# Designing a minibinder for methylated-DNA--protein-cysteine methyltransferase

The target is methylated-DNA--protein-cysteine methyltransferase from Bacillota.

Target sequence: MIEYAFYDFEFGILEIGYTNTAVVLLKPVEKIDADNKPSALSDLAFEQVCEYLKGHRKTFDFPYELHGTDFQKKVWDALRRIPYGETRTYKEIAGAVGNPKASRAVGMANNKNPLIIVVPCHRVIGANGNLVGYAGGLDMKKALLELERKEVW

Starting minibinder: MENEFLVYPIELENGTADVFVLDLEEKTLYAEEIPLDPNRTPEEIAEEVLSDEEAAEIPVTKEELEEFIEELAEEGPGEGIEEIEKSRVKVER

Computed backbone of the complex, before any changes:
Amino acid sequence: MIEYAFYDFEFGILEIGYTNTAVVLLKPVEKIDADNKPSALSDLAFEQVCEYLKGHRKTFDFPYELHGTDFQKKVWDALRRIPYGETRTYKEIAGAVGNPKASRAVGMANNKNPLIIVVPCHRVIGANGNLVGYAGGLDMKKALLELERKEVW
Amino acid sequence: MENEFLVYPIELENGTADVFVLDLEEKTLYAEEIPLDPNRTPEEIAEEVLSDEEAAEIPVTKEELEEFIEELAEEGPGEGIEEIEKSRVKVER
């Protein structure tokens, strides 16, 4: 059974979905449309997101699970390997997952990312440096990239 | 049993297509880049993608796919896209 908690944050409202053992959803939403049930786990996850947004955290250690097809999980695993402060192109990720001809399918998998920030879909950009915004919105993606650029110094 | 599929061959400048095949009943997208062949029907294209165990597989609704296709079409010249066509077919699964 998945429970939901909602938190105000810099980019609006953050929805955190969790089970007894793990966070399974982390995304911005425009409004609260389910019962708000904060827990120790959701509070921990939100605390770490807040630490990241302040530039005080680069990695996450709360329990989470990624559920999807084999292809989606390969993409999300490749995203997780992008170091803080770096970016990759969609084509580079397609190559990393062993399917160099799947750049546009990688884009679709990136859009279906269940755990924003933790799985860093914001670190993938177009070949020309273009920000193709869908998951989390373009303004948020720009802000996260700028945050990470500052903290590499 | 036959399912209905949407087939989007996203034609690229390099003579291939990124083919998106959506199973409307299972709400599952299958995707693969294949060479363009003007003699192949949409049914034959879908069957090829659906038979390839290495095709990308993603749970997607029709609405989500169509929004993504619109985004790709807006970026077409910058991403090497020549043309995107849509067909609806029935294929045995």

All structures and binding effects here are predicted by computation, and none has been measured.

## Strand 4 and the loop after helix 2

What happens when the binder takes K27G in strand 3, E57K in strand 4 and G78D in a loop? It is predicted to bind more tightly. Position 27 has no lasting target contact either way, and position 57 keeps its backbone hydrogen bond to target T69. Where G78 only grazed target N128, D78 rests against it and forms a backbone hydrogen bond, while binder L12 now reaches target R104. These gains may help, but the mutations cannot be credited separately. All three enter the incumbent, the best design so far.

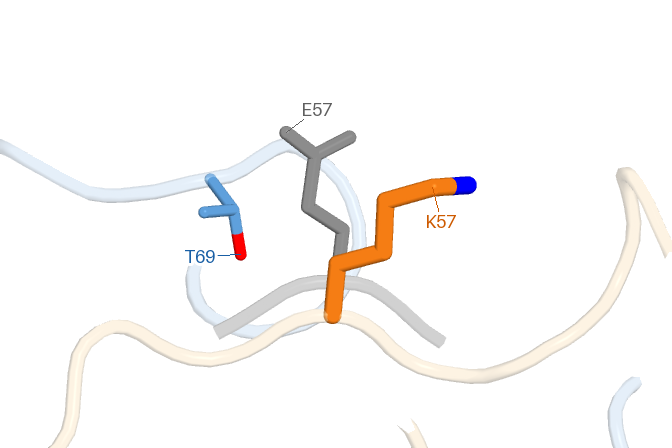
E57K beside target T69, with the old side chain in gray, the new one in orange and target residues in blue. Only one of the repeated predictions is pictured each time, with dashes for its possible hydrogen bonds; only those that persist from model to model count as bonds in the text.

How does P59I, in strand 4, fare by itself? Predicted affinity is much lower. P59 lies against target T69 and Q72, and the variant cannot be reliably placed on the target. Isoleucine frees the backbone from proline's ring, but the contacts do not explain the loss. The incumbent stays.

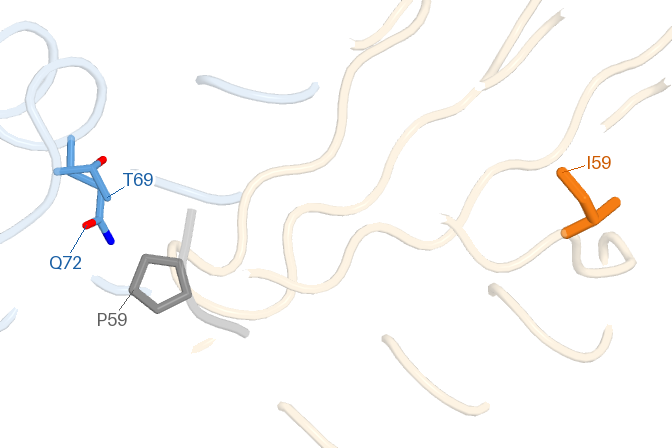
P59I near target T69 and Q72, with the variant laid onto the earlier design's pose.

What about L12A in strand 1, I58S in strand 4 and E71L in helix 2? The design is predicted to bind far more weakly, and its placement is uncertain. In the incumbent, L12 touches target R104, and E71 meets target V132 and hydrogen-bonds to the backbone of G133. I58 nestles among target F71, Q72, A105, M108 and A109. A small, polar serine probably suits that largely hydrophobic patch poorly, though the other mutations also remove useful chemistry.

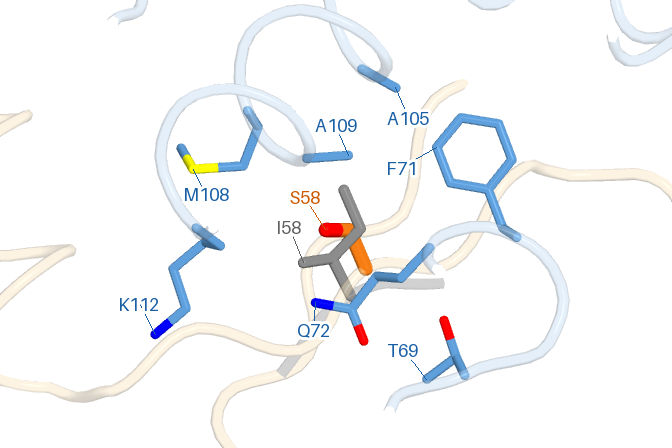
I58S among target T69, F71, Q72, A105, M108, A109 and K112, with the variant laid onto the earlier pose.

And if P59I is paired with the loop mutation P77M? Predicted affinity is much higher, and this design becomes the incumbent. P77 had no stable contact, whereas M77 reaches target Y90, R104 and V132. Nearby, the backbones of binder E75 and G76 bond to target N130, and D78 bonds to the backbone of target K91. I59 keeps T69 and adds a backbone hydrogen bond to Q72. Binder E33 and E54 lose hydrogen bonds to target K101 and N99, respectively.

Only P77M separates this design from the one in round two, so methionine makes the difference when I59 is present. Its long, flexible, nonpolar side chain plausibly anchors the loop. Whether I59 itself helps here is unknown.

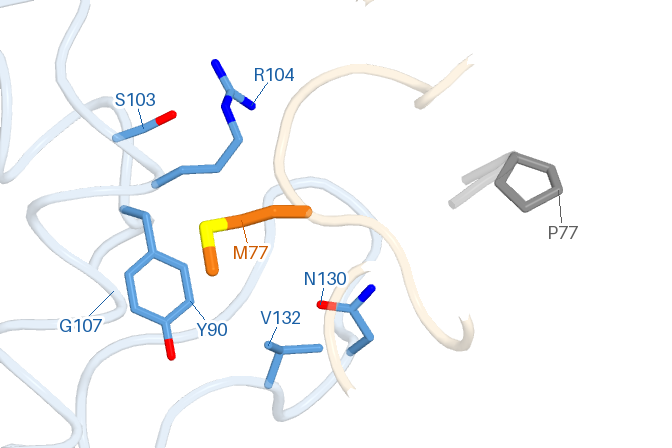
P77M among target Y90, S103, R104, G107, N130 and V132, with the old binder laid onto the new pose.

## The strands and the surface from T69 to K112

What does A56V do in strand 4? It is predicted to weaken binding greatly. A56 sits against target F71, but V56 touches K101 instead, and binder F68 loses target G133. The branched valine may be too bulky for alanine's place, shifting the fit. Alanine stays.

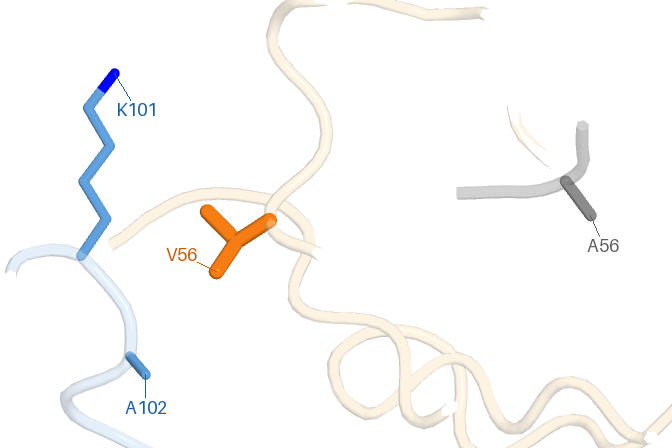
A56V near target K101 and A102, with the old binder laid onto the new pose.

How do E33I in strand 3 and A56L and I58V in strand 4 perform together? Predicted affinity falls steeply, and no dependable binding arrangement emerges. E33 had touched target K101, whose positive charge suits glutamate better than isoleucine. Leucine enlarges position 56 beside target F71, and valine shortens position 58 in its hydrophobic patch. Crowding at 56 would agree with the previous round, but any of the three could contribute.

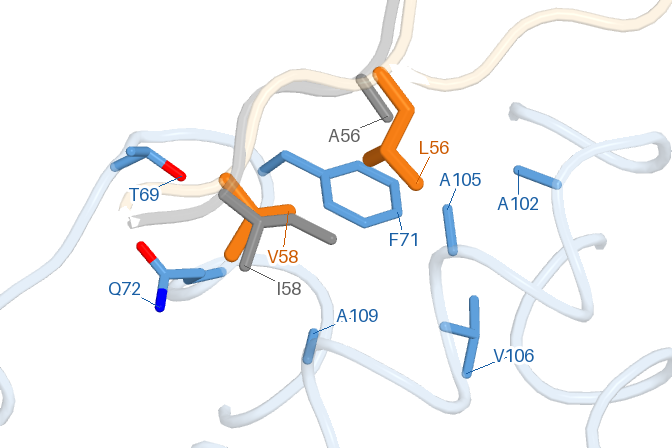
I58V and A56L with target T69, F71, Q72, A102, A105, V106 and A109, the variant laid onto the earlier pose.

What follows from D18E in strand 2, E33K in strand 3 and F68M in helix 2? Much weaker binding is predicted, with the binder's position unresolved. D18 had formed a salt bridge with target R104, and glutamate keeps the charge but changes the reach. E33K puts a positive charge near target K101. F68M removes a ring that covered target G107, M108, V132 and G133. Each is a plausible cost, and none is isolated.

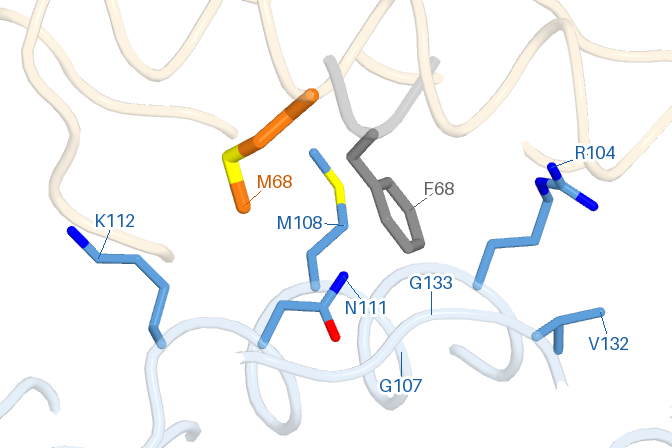
F68M among target R104, G107, M108, N111, K112, V132 and G133.

Where does combining I58E in strand 4 with the loop mutations V60Y and G76V lead? To a far lower predicted affinity and no trustworthy model of the complex. Glutamate brings charge to the hydrophobic patch around I58. Tyrosine adds bulk where V60 met target M108 and K112. Valine may restrict the backbone with which G76 bonded to target N130. The incumbent is unchanged.

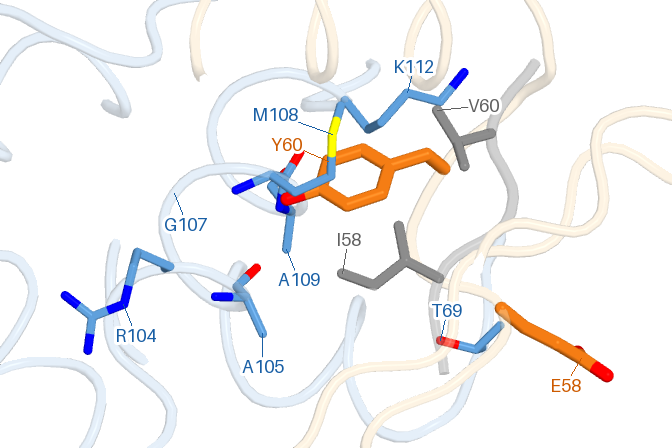
I58E and V60Y with target T69, R104, A105, G107, M108, A109 and K112, the variant laid onto the earlier pose.

How about F20D in strand 2, K57L in strand 4 and E64S in helix 2? This variant is predicted to bind much more weakly, and where it would sit is unclear. F20 had leaned on target R104, K57 on T69, and E64 had formed a salt bridge with K112. Serine cannot keep that bridge. Aspartate might seem a natural partner for arginine, but it gives up the broad aromatic face that an arginine can lie along.

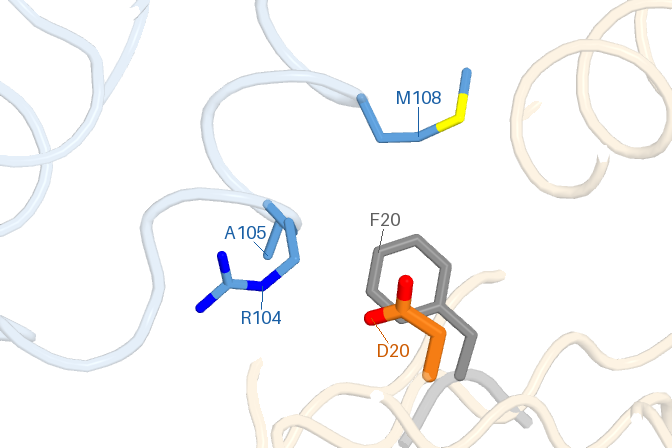
F20D near target R104, A105 and M108, with the variant laid onto the earlier pose.

## Helix 2 and the surface around G107

What is the effect of F68Y alone in helix 2? Predicted affinity is higher, making this the new incumbent. Y68 keeps phenylalanine's contacts with target G107, M108, V132 and G133 and adds hydrogen bonding to the backbone of R104 and M108. Binder E71 loses target V132. The likely lesson is that a hydroxyl can satisfy exposed backbone groups while the ring preserves the fit.

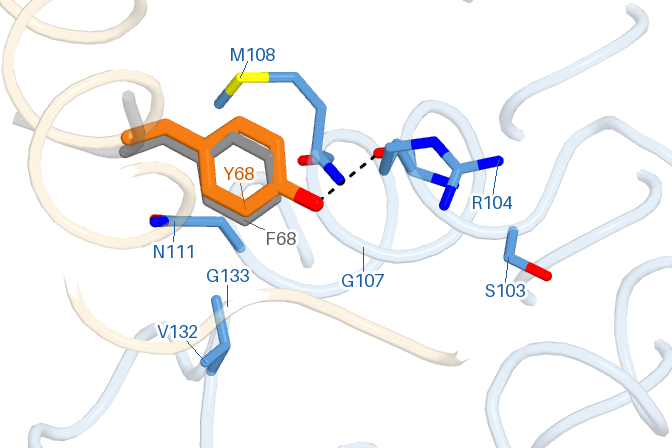
F68Y among target S103, R104, G107, M108, N111, V132 and G133.

What if Y68D comes with the loop mutation E79R? The binder is predicted to hold far more weakly. D68 touches target M108 and hydrogen-bonds to N111, but gives up tyrosine's backbone bonds and its coverage of G107, V132 and G133. Position 79 only brushes target R104 either way. Binder F20 gains target M108, while L12 loses R104, V60 loses M108 and G76 loses its bond to N130. The missing ring is the likelier cause, though R79 may contribute.

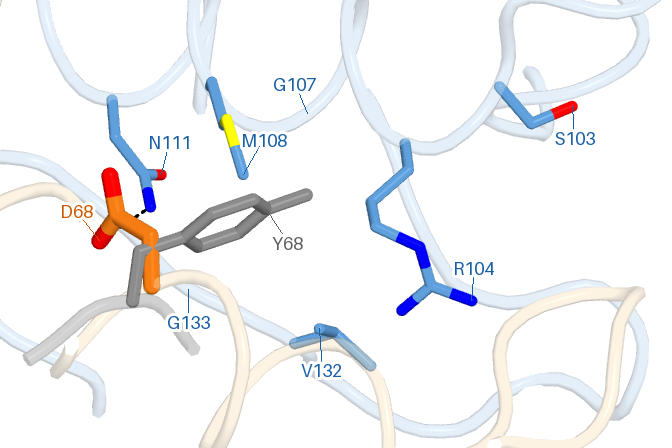
Y68D among target S103, R104, G107, M108, N111, V132 and G133.

## Side chains around R104 and M108

How does F20L alone fare in strand 2? Predicted affinity drops sharply, and the binder has no convincing placement. Leucine is still hydrophobic, but lacks the flat ring that F20 sets against target R104. This suggests that aromatic shape matters here, whether for holding the arginine or supporting the binder's own fold. F20 stays.

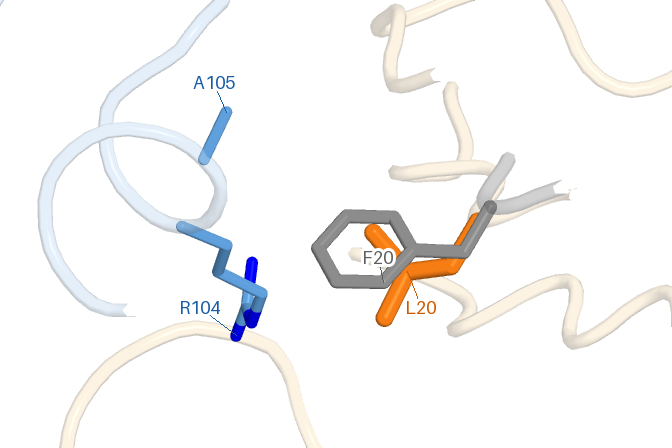
F20L beside target R104 and A105.

And F20V with the loop mutation D78S? The pair is predicted to bind much more weakly, again without a reliable arrangement. Valine also removes the ring beside target R104. D78 hydrogen-bonds to target S103 in the incumbent, and the shorter, uncharged serine may not reach it. After the previous round, position 20 could account for the loss, so little can be concluded about S78.

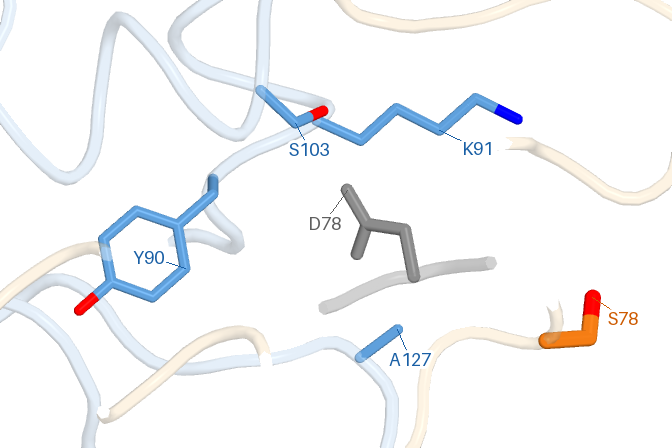
D78S near target Y90, K91, S103 and A127, with the variant laid onto the earlier pose.

What do I58K in strand 4 and E75H in helix 2 bring? Far lower predicted affinity, with the complex left uncertain. Lysine introduces charge where I58 fits among target F71, A105, M108 and A109. E75 had touched target V132 and bonded to N130 through its backbone, which histidine could in principle still do. Every replacement of I58 so far accompanies a large predicted loss, though always alongside other mutations.

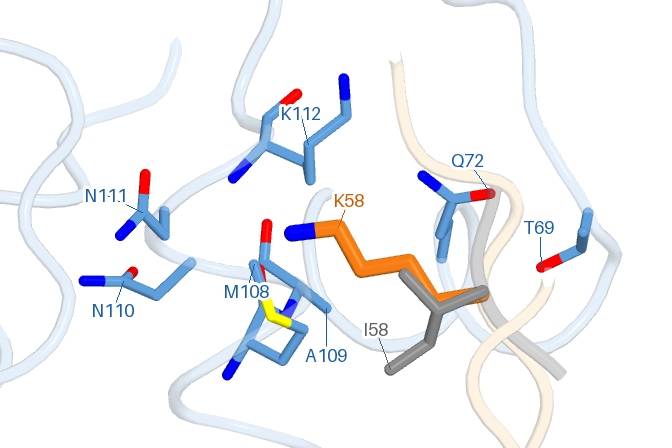
I58K among target T69, Q72, M108, A109, N110, N111 and K112, with the variant laid onto the earlier pose.

How does Y68L in helix 2 work with D78V in the loop? Binding is predicted to be far weaker. L68 touches target M108 and N111 but, like aspartate, loses tyrosine's wider coverage and backbone bonds. V78 trades the hydrogen bond to target S103 for contact with R104. Binder F20 gains target M108 and E75 gains L131, while L12 loses R104, I58 loses A109 and I59 loses its bond to Q72. Hydrophobic contact apparently cannot make up for these losses, though the blame cannot be divided.

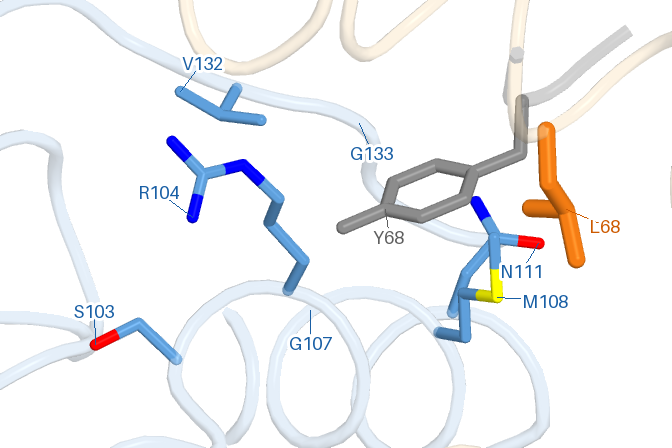
Y68L among target S103, R104, G107, M108, N111, V132 and G133.

## The whole interface

The best design comes from round ten and carries K27G, E57K, P59I, F68Y, P77M and G78D. Its interface is confidently modelled, and it is predicted to bind far more tightly than the start.

Final sequence: MENEFLVYPIELENGTADVFVLDLEEGTLYAEEIPLDPNRTPEEIAEEVLSDEEAAKIIVTKEELEEYIEELAEEGMDEGIEEIEKSRVKVER

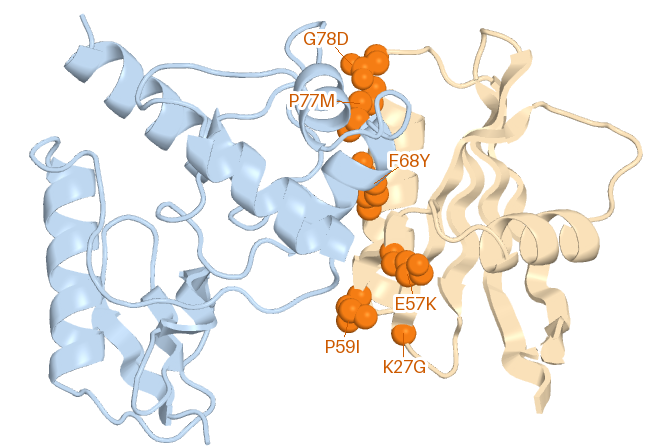
The final complex, with the target pale blue, the binder pale orange and side chains that differ from the start as orange spheres.

The predictions favor a binder that surrounds target R104, with an aromatic ring at 20, aspartate at 18 for the salt bridge, and nonpolar support from L12, L72 and M77. The best-supported choices are F20, M77 reaching target Y90 and V132, and Y68 covering G107 and M108 while bonding to the target's backbone.

Along strand 4, they favor a small alanine at 56 beside target F71, isoleucine at 58 in the hydrophobic patch, and backbone bonds to T69 and Q72. Acidic E33, E64 and D78 suit target K101, K112 and S103, respectively, though these and I58 are tested only in combinations. They argue against added bulk at 56, small or charged residues at 58, P59I without M77, and losing the ring at 20 or 68.